# Side-chain swaps in a minibinder against GrpE

A lone tryptophan, carried on a strand, stood out in a largely helical site on the target, the co-chaperone GrpE from Actinomycetota.

Target sequence: MSDESSEQPLESQDDSVLSTPSLDDVVPDDASELIEHDIHALLAERDQFKDIALRLQADFENYKKRVNTQLSDETNRATGRLVEAMLPVLDACEAAYTHGVEGVEPIWSALIATLEKQGLVALDLLDKPFDPANAEAVVHEEGDGGESVVVEVLRTGYEWKGRVLRAAMVKVKG

Starting sequence of the 69-residue binder: GKKLTKEVLEIAKEYAKAMKELKKIAKNSKVRKKLKKAFKKFLKAVEKAKFDDEDYDKILEILDDLAKN

Folding the sequences together gives this model.
């Protein structure tokens, strides 16, 4: 008993043969053109569906990227508001340390280390050109006509996860 | 979500530890007053953040207990 099912030659494609006349009938030249146009139309339709599918996939990937960026930004802003509320304590610790209060440095260091691990960066602006993106000049000292330079940091500025959380307050010379 | 909650919990625990130790040092009423003000600002910021996580309530409880002590 042969397992080989008959293979249908291609043209109109399915074994239903679309209920068309058998191929044993003579096919005129204009009927051959109609079959060729049908195949061409099917190929064009396949290409149209392929293009649509590729476009939909690209749109979905762009959407996913946009959503992930928005979620990351919202997360960073939410934690940034929390960290911003902690800055007065950091300022108090820094002031107490400068005035020689015993016991502050280990506490301050532990808090800073934890915040730095999560994305806090204290701005290091002393002796650098003044930049209004990360500092506010609240005292000006007249210079020799050169560039404005930060000569004193009056209040430490901070970045949180790559964005300025609080501008420094500085004295500039220039 | 879960990464955000971990970060906030770690920050809140370290902040609570720091504030407890600073209270031991700051017997002066002026310094304690500044620390109380800073803590109240921090607690308000945590409440405003409205993290959508069951651990958020745990974070608030930790901070509220600190405010009492």

At each step, a script altered the best binder so far, termed the reference. All structures and changes in binding came from computation, with none measured experimentally.

## Step 1: Tryptophan in place of Tyr15

Enlarging this aromatic residue in the binder's first helix was predicted to be deleterious. Neither the starting design nor the variant could be placed reliably on GrpE, so contacts offered no explanation.

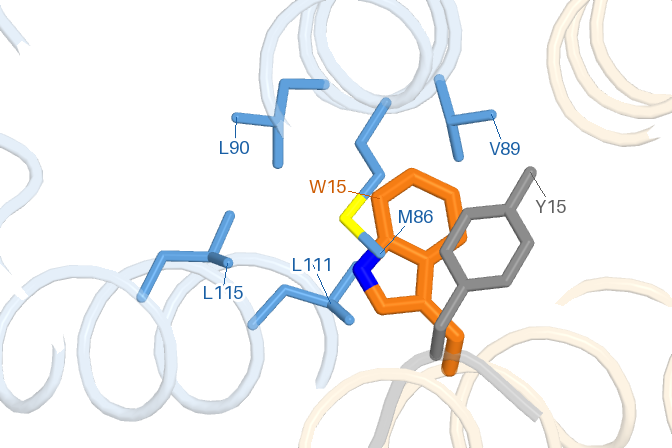
Tryptophan (orange) in place of Tyr15 (gray), with target residues including Met86, Val89 and Leu111 in blue. Only one of the repeated predictions is pictured each time, with dashes for its possible hydrogen bonds; the text counts only contacts that most of the models share.

## Step 2: Alanine in place of Tyr15, leucine in place of Ala26

These swaps made binding less likely, by the model. One removed a ring from the first helix and the other enlarged a loop residue, but their effects could not be separated, and the binder's position remained uncertain.

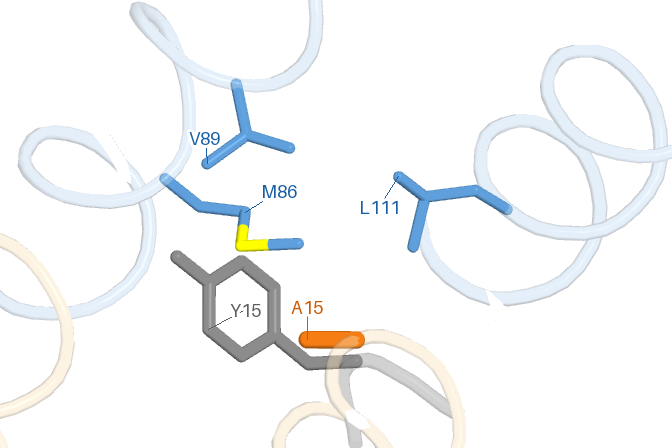
Alanine in place of Tyr15, with target Met86, Val89 and Leu111.

## Step 3: Lysine in place of Glu14

Reversing this first-helix charge from negative to positive was also computed to be deleterious. No dependable interface emerged to suggest why.

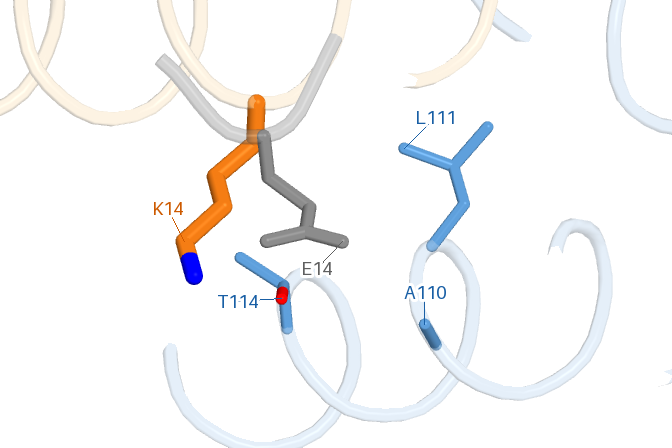
Lysine in place of Glu14, with target Ala110, Leu111 and Thr114.

## Step 4: Leucine in place of Ala18, arginine in place of Glu21

The model judged this variant less likely to bind. Its first helix gained hydrophobic bulk and positive charge without settling on the target.

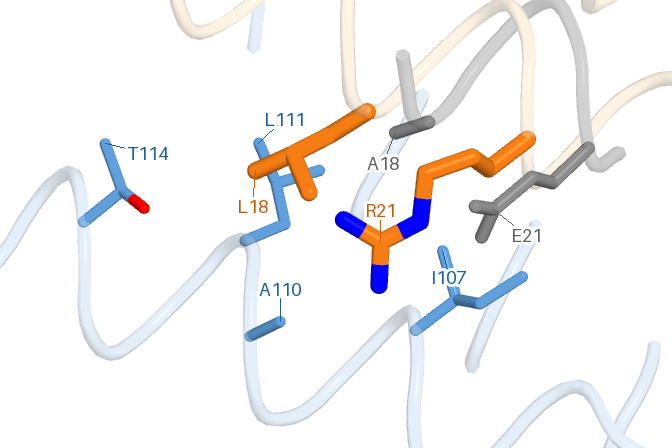
Leucine and arginine in place of Ala18 and Glu21, with target Ile107, Ala110, Leu111 and Thr114.

## Step 5: Valine in place of Leu4, tryptophan in place of Tyr15

Paired with a shorter loop residue, tryptophan in the first helix again gave a deleterious prediction. The arrangement of the complex was too uncertain to interpret.

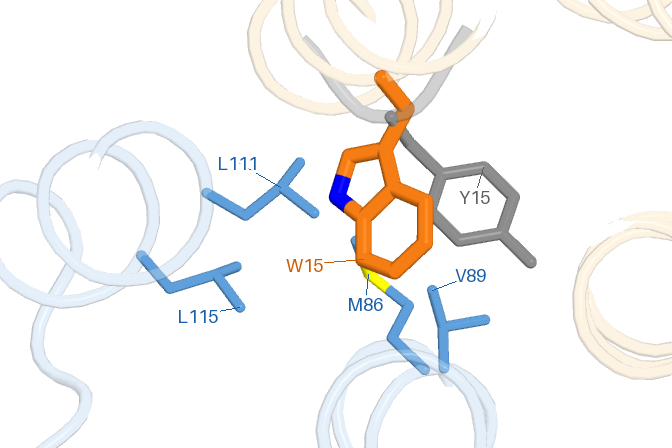
Tryptophan in place of Tyr15, with target Met86, Val89, Leu111 and Leu115.

## Step 6: Glycine in place of Ala18

Predicted binding became less likely with glycine in the first helix. Its flexibility may have destabilized the helix, although no reliable contacts were available to examine.

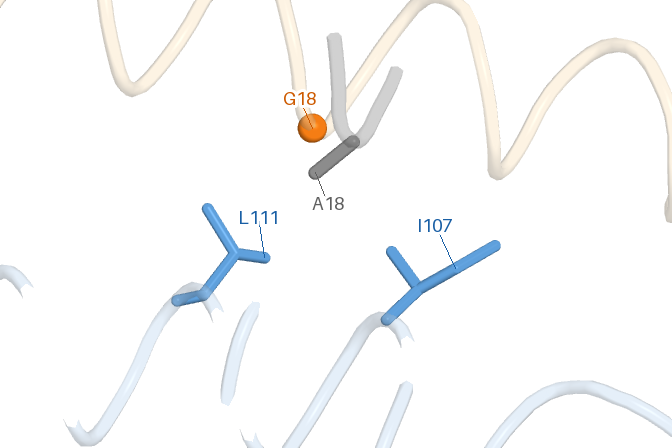
Glycine in place of Ala18, with target Ile107 and Leu111.

## Step 7: Tyrosine in place of Ile25

An aromatic ring at the end of the first helix was deleterious in the model. With the binder still lacking a definite position, the preference for branched isoleucine went unexplained.

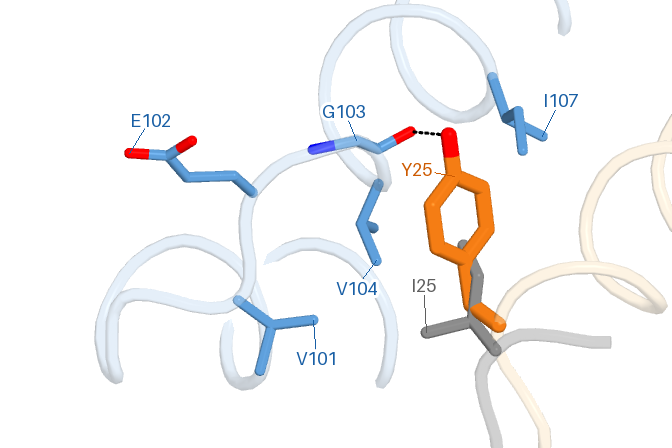
Tyrosine in place of Ile25, with target Val101 through Val104 and Ile107.

## Step 8: Aspartate in place of Glu10 and Glu14

Shortening both acidic side chains lowered the computed likelihood of binding. Aspartate preserves the charge but suits helices less well, a possible cost to the first helix. No credible interface formed, and the starting design remained the reference.

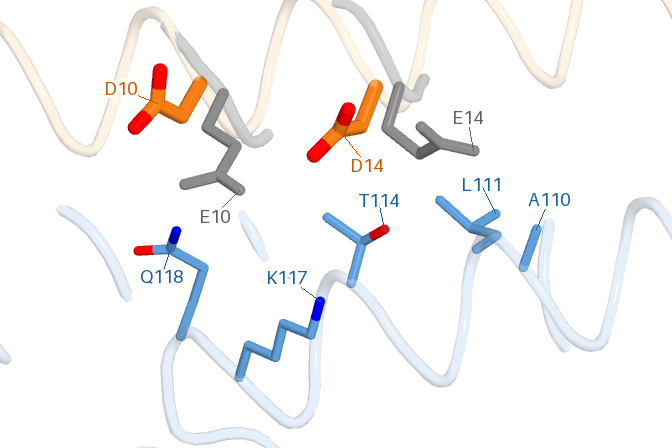
Aspartate in place of Glu10 and Glu14, with target residues including Thr114, Lys117 and Gln118.

## Step 9: Methionine in place of Val8

This first-helix swap was predicted to be beneficial, and the variant became the reference. The binder now took up a defined position, with its Met8 against target Thr79 and Leu82. Methionine is longer and more flexible than valine, and may have reached nonpolar surface that valine could not. Its greater preference for helices could also have helped.

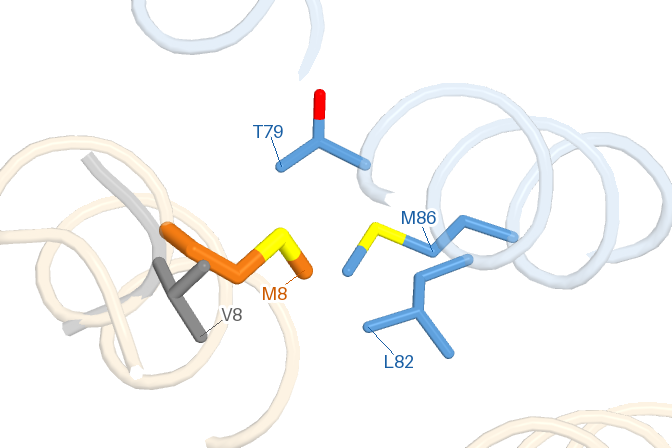
Methionine in place of Val8, with target Thr79, Leu82 and Met86.

## Step 10: Isoleucine in place of Ala49

Isoleucine in the second helix left the design less likely to bind, by the model, and was discarded. It rested against target Leu82, which alanine had only grazed. Binder Leu4 gained contact with target Thr75 and binder Phe42 with Leu82, but binder Phe51 lost its hold on Leu82. The added bulk may have disturbed the packing around that leucine.

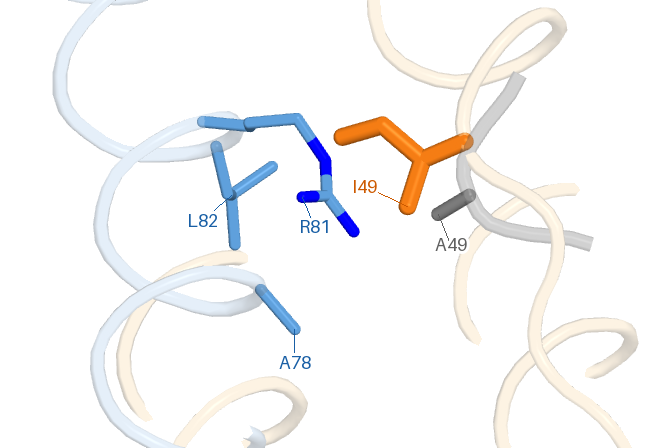
Isoleucine in place of Ala49, with target Ala78, Arg81 and Leu82.

## Step 11: Methionine in place of Lys2, arginine in place of Glu21, glycine in place of Asp65

Together, these swaps were predicted to be strongly beneficial, and all were carried forward. In a binder loop, Lys2 had merely brushed target Ala78, whereas Met2 lay against both Ala78 and Leu82. Arg21 in the first helix kept glutamate's contact with target Ile107, and loop position 65 had no lasting target contact before or after. Binder Phe42 also gained contact with Leu82.

An uncharged chain plausibly suited the nonpolar Ala78 and Leu82 better than lysine did, but no swap was tested alone, so the credit belonged to the set.

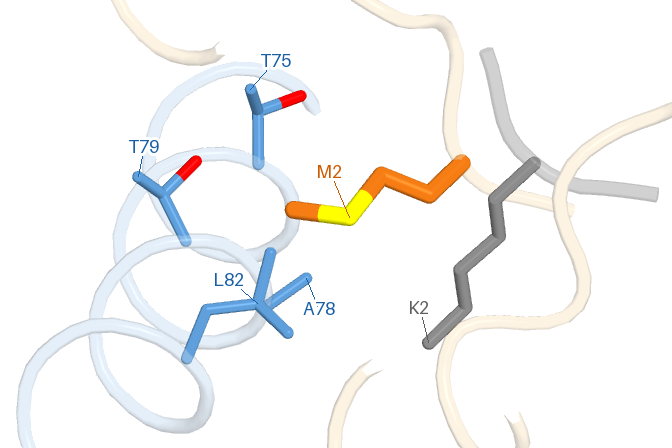
Methionine in place of Lys2, with target Thr75, Ala78, Thr79 and Leu82.

## Step 12: Methionine in place of Ala18

The prediction for this first-helix swap was deleterious, and alanine stayed. Alanine had touched target Leu111, while methionine also reached Val89, Ile107 and Trp108. However, binder Met2 lost target Leu82, and binder Glu14 lost target Ala110. The longer chain may have wedged the surfaces apart elsewhere, a reading compatible with the earlier setback involving leucine here.

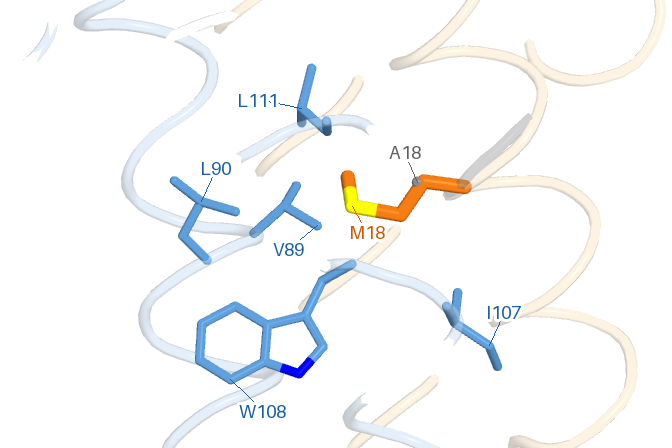
Methionine in place of Ala18, with target residues including Val89, Ile107, Trp108 and Leu111.

## Step 13: Phenylalanine in place of Met2

With phenylalanine in this loop, the model found binding less likely, and the reference stood. The ring kept target Ala78 but exchanged Leu82 for Glu74 and Thr75. These more polar neighbors were probably poorer partners for a hydrophobic side chain.

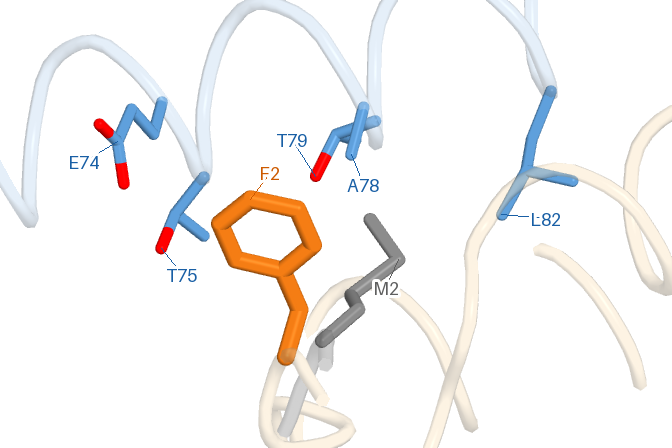
Phenylalanine in place of Met2, with target residues including Glu74, Thr75, Ala78 and Leu82.

## Step 14: Lysine in place of Met8, tyrosine in place of Phe51

This pair was computed to be severely deleterious and was rejected. In the reference, first-helix Met8 had contacted target Thr79, and loop residue Phe51 had contacted target Leu82. The variant could no longer be positioned reliably. Burying a charge or a hydroxyl group without a partner is costly, so either swap could have been responsible.

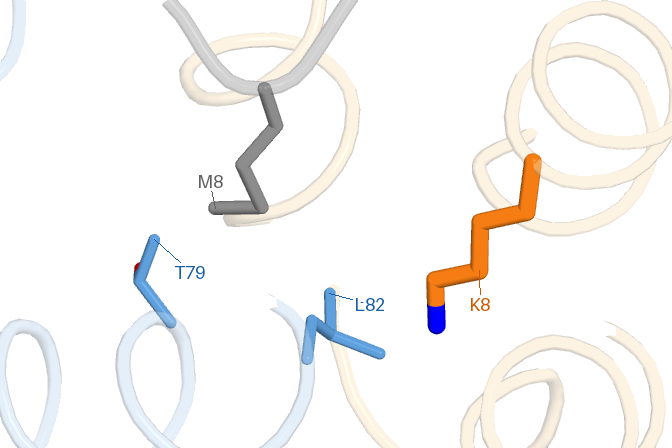
Lysine in place of Met8, overlaid on the earlier design's pose, with target Thr79 and Leu82.

## Step 15: Valine in place of Arg21, leucine in place of Phe42, alanine in place of Val46

By the model, these smaller side chains made binding far less likely, and none was kept. First-helix Arg21 had leaned on target Ile107. In the second helix, Phe42 had covered target Leu82, Ala85 and Met86, while Val46 had skimmed Leu82. The variant had no well-defined binding mode, perhaps because too much packing surface had been removed at once.

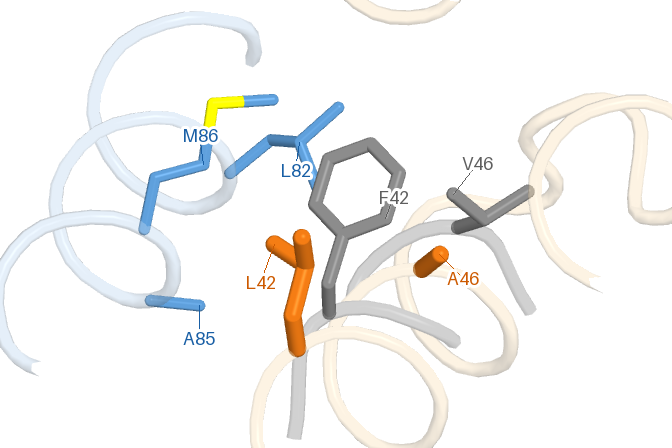
Leucine and alanine in place of Phe42 and Val46, with target Leu82, Ala85 and Met86.

## Step 16: Leucine in place of Ile11, alanine in place of Glu14

These first-helix swaps were jointly predicted to be beneficial, and both entered the reference. Leu11 retained isoleucine's contacts with target Leu115 and Gln118 but lost Met86. Ala14 retained target Thr114 but gave up Ala110 and Leu111. Elsewhere, binder Glu7 gained target Thr79 and binder Met8 gained target Ala78, while binder Met2 and Phe51 both parted from Leu82.

These mixed changes did not readily explain the gain. Both new residues favor helices, and removing a charge beside nonpolar target residues may have helped, consistent with the poorer predictions for variants carrying lysine or aspartate at position 14.

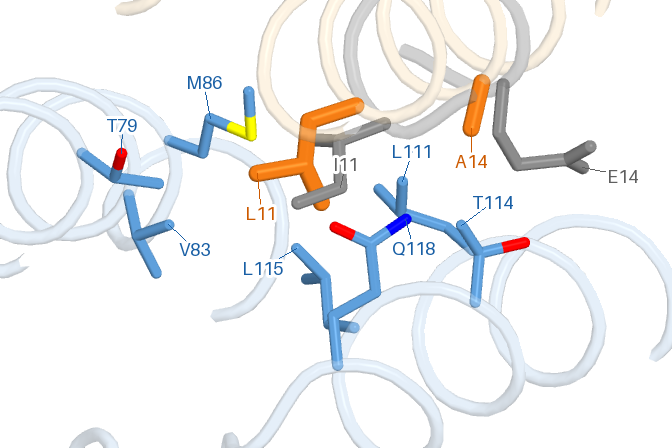
Leucine and alanine in place of Ile11 and Glu14, with target residues including Met86, Leu111, Thr114, Leu115 and Gln118.

## The resulting design and the preferences of the site

The best design came from step 16. It carried Met2, Met8, Leu11, Ala14, Arg21 and Gly65, had a confidently modelled interface, and was predicted to be far more likely to bind than the start.

Final sequence: GMKLTKEMLELAKAYAKAMKRLKKIAKNSKVRKKLKKAFKKFLKAVEKAKFDDEDYDKILEILDGLAKN

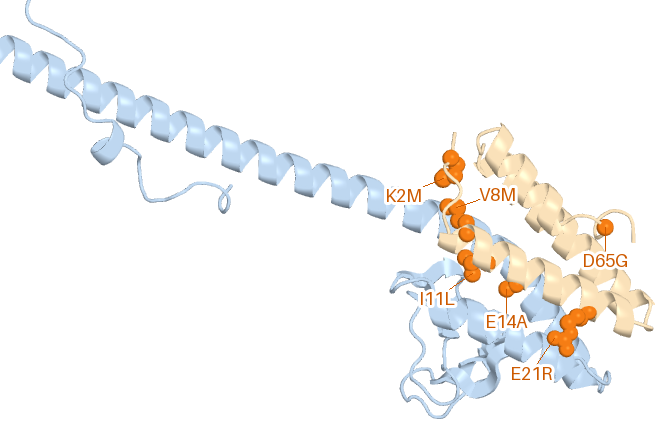
The final complex, with GrpE pale blue, the binder pale orange and side chains that differ from the start as orange spheres.

The predictions favored a mostly nonpolar face laid along the target's helices. At one end, flexible methionines suited binder positions 2 and 8, with Met2 on target Ala78 and Met8 on Ala78, Thr79 and Leu82. Only Met8 showed its benefit in isolation. Nearby, binder Glu7 formed a salt bridge with target Lys161, and binder Glu10 a hydrogen bond with target Gln118.

Along the first helix, the favored side chains were leucine at 11 against target Leu115, small alanines at 14 and 18 against Thr114 and Leu111, and tyrosine at 15 against Met86 and Val89. Binder Arg21, Leu22 and Ile25 gathered around target Ile107, while the untested Met19 and Ala38 met target Val89. The second helix also supplied the aromatic Phe42, spanning target Leu82, Ala85 and Met86.

The predictions disfavored extra bulk at binder positions 18 and 49, a ring at 2 and, with less structural support, glycine at 18, tryptophan at 15 and tyrosine at 25. The largest computed losses came from combined swaps that made positions 8 and 51 more polar or trimmed positions 21, 42 and 46.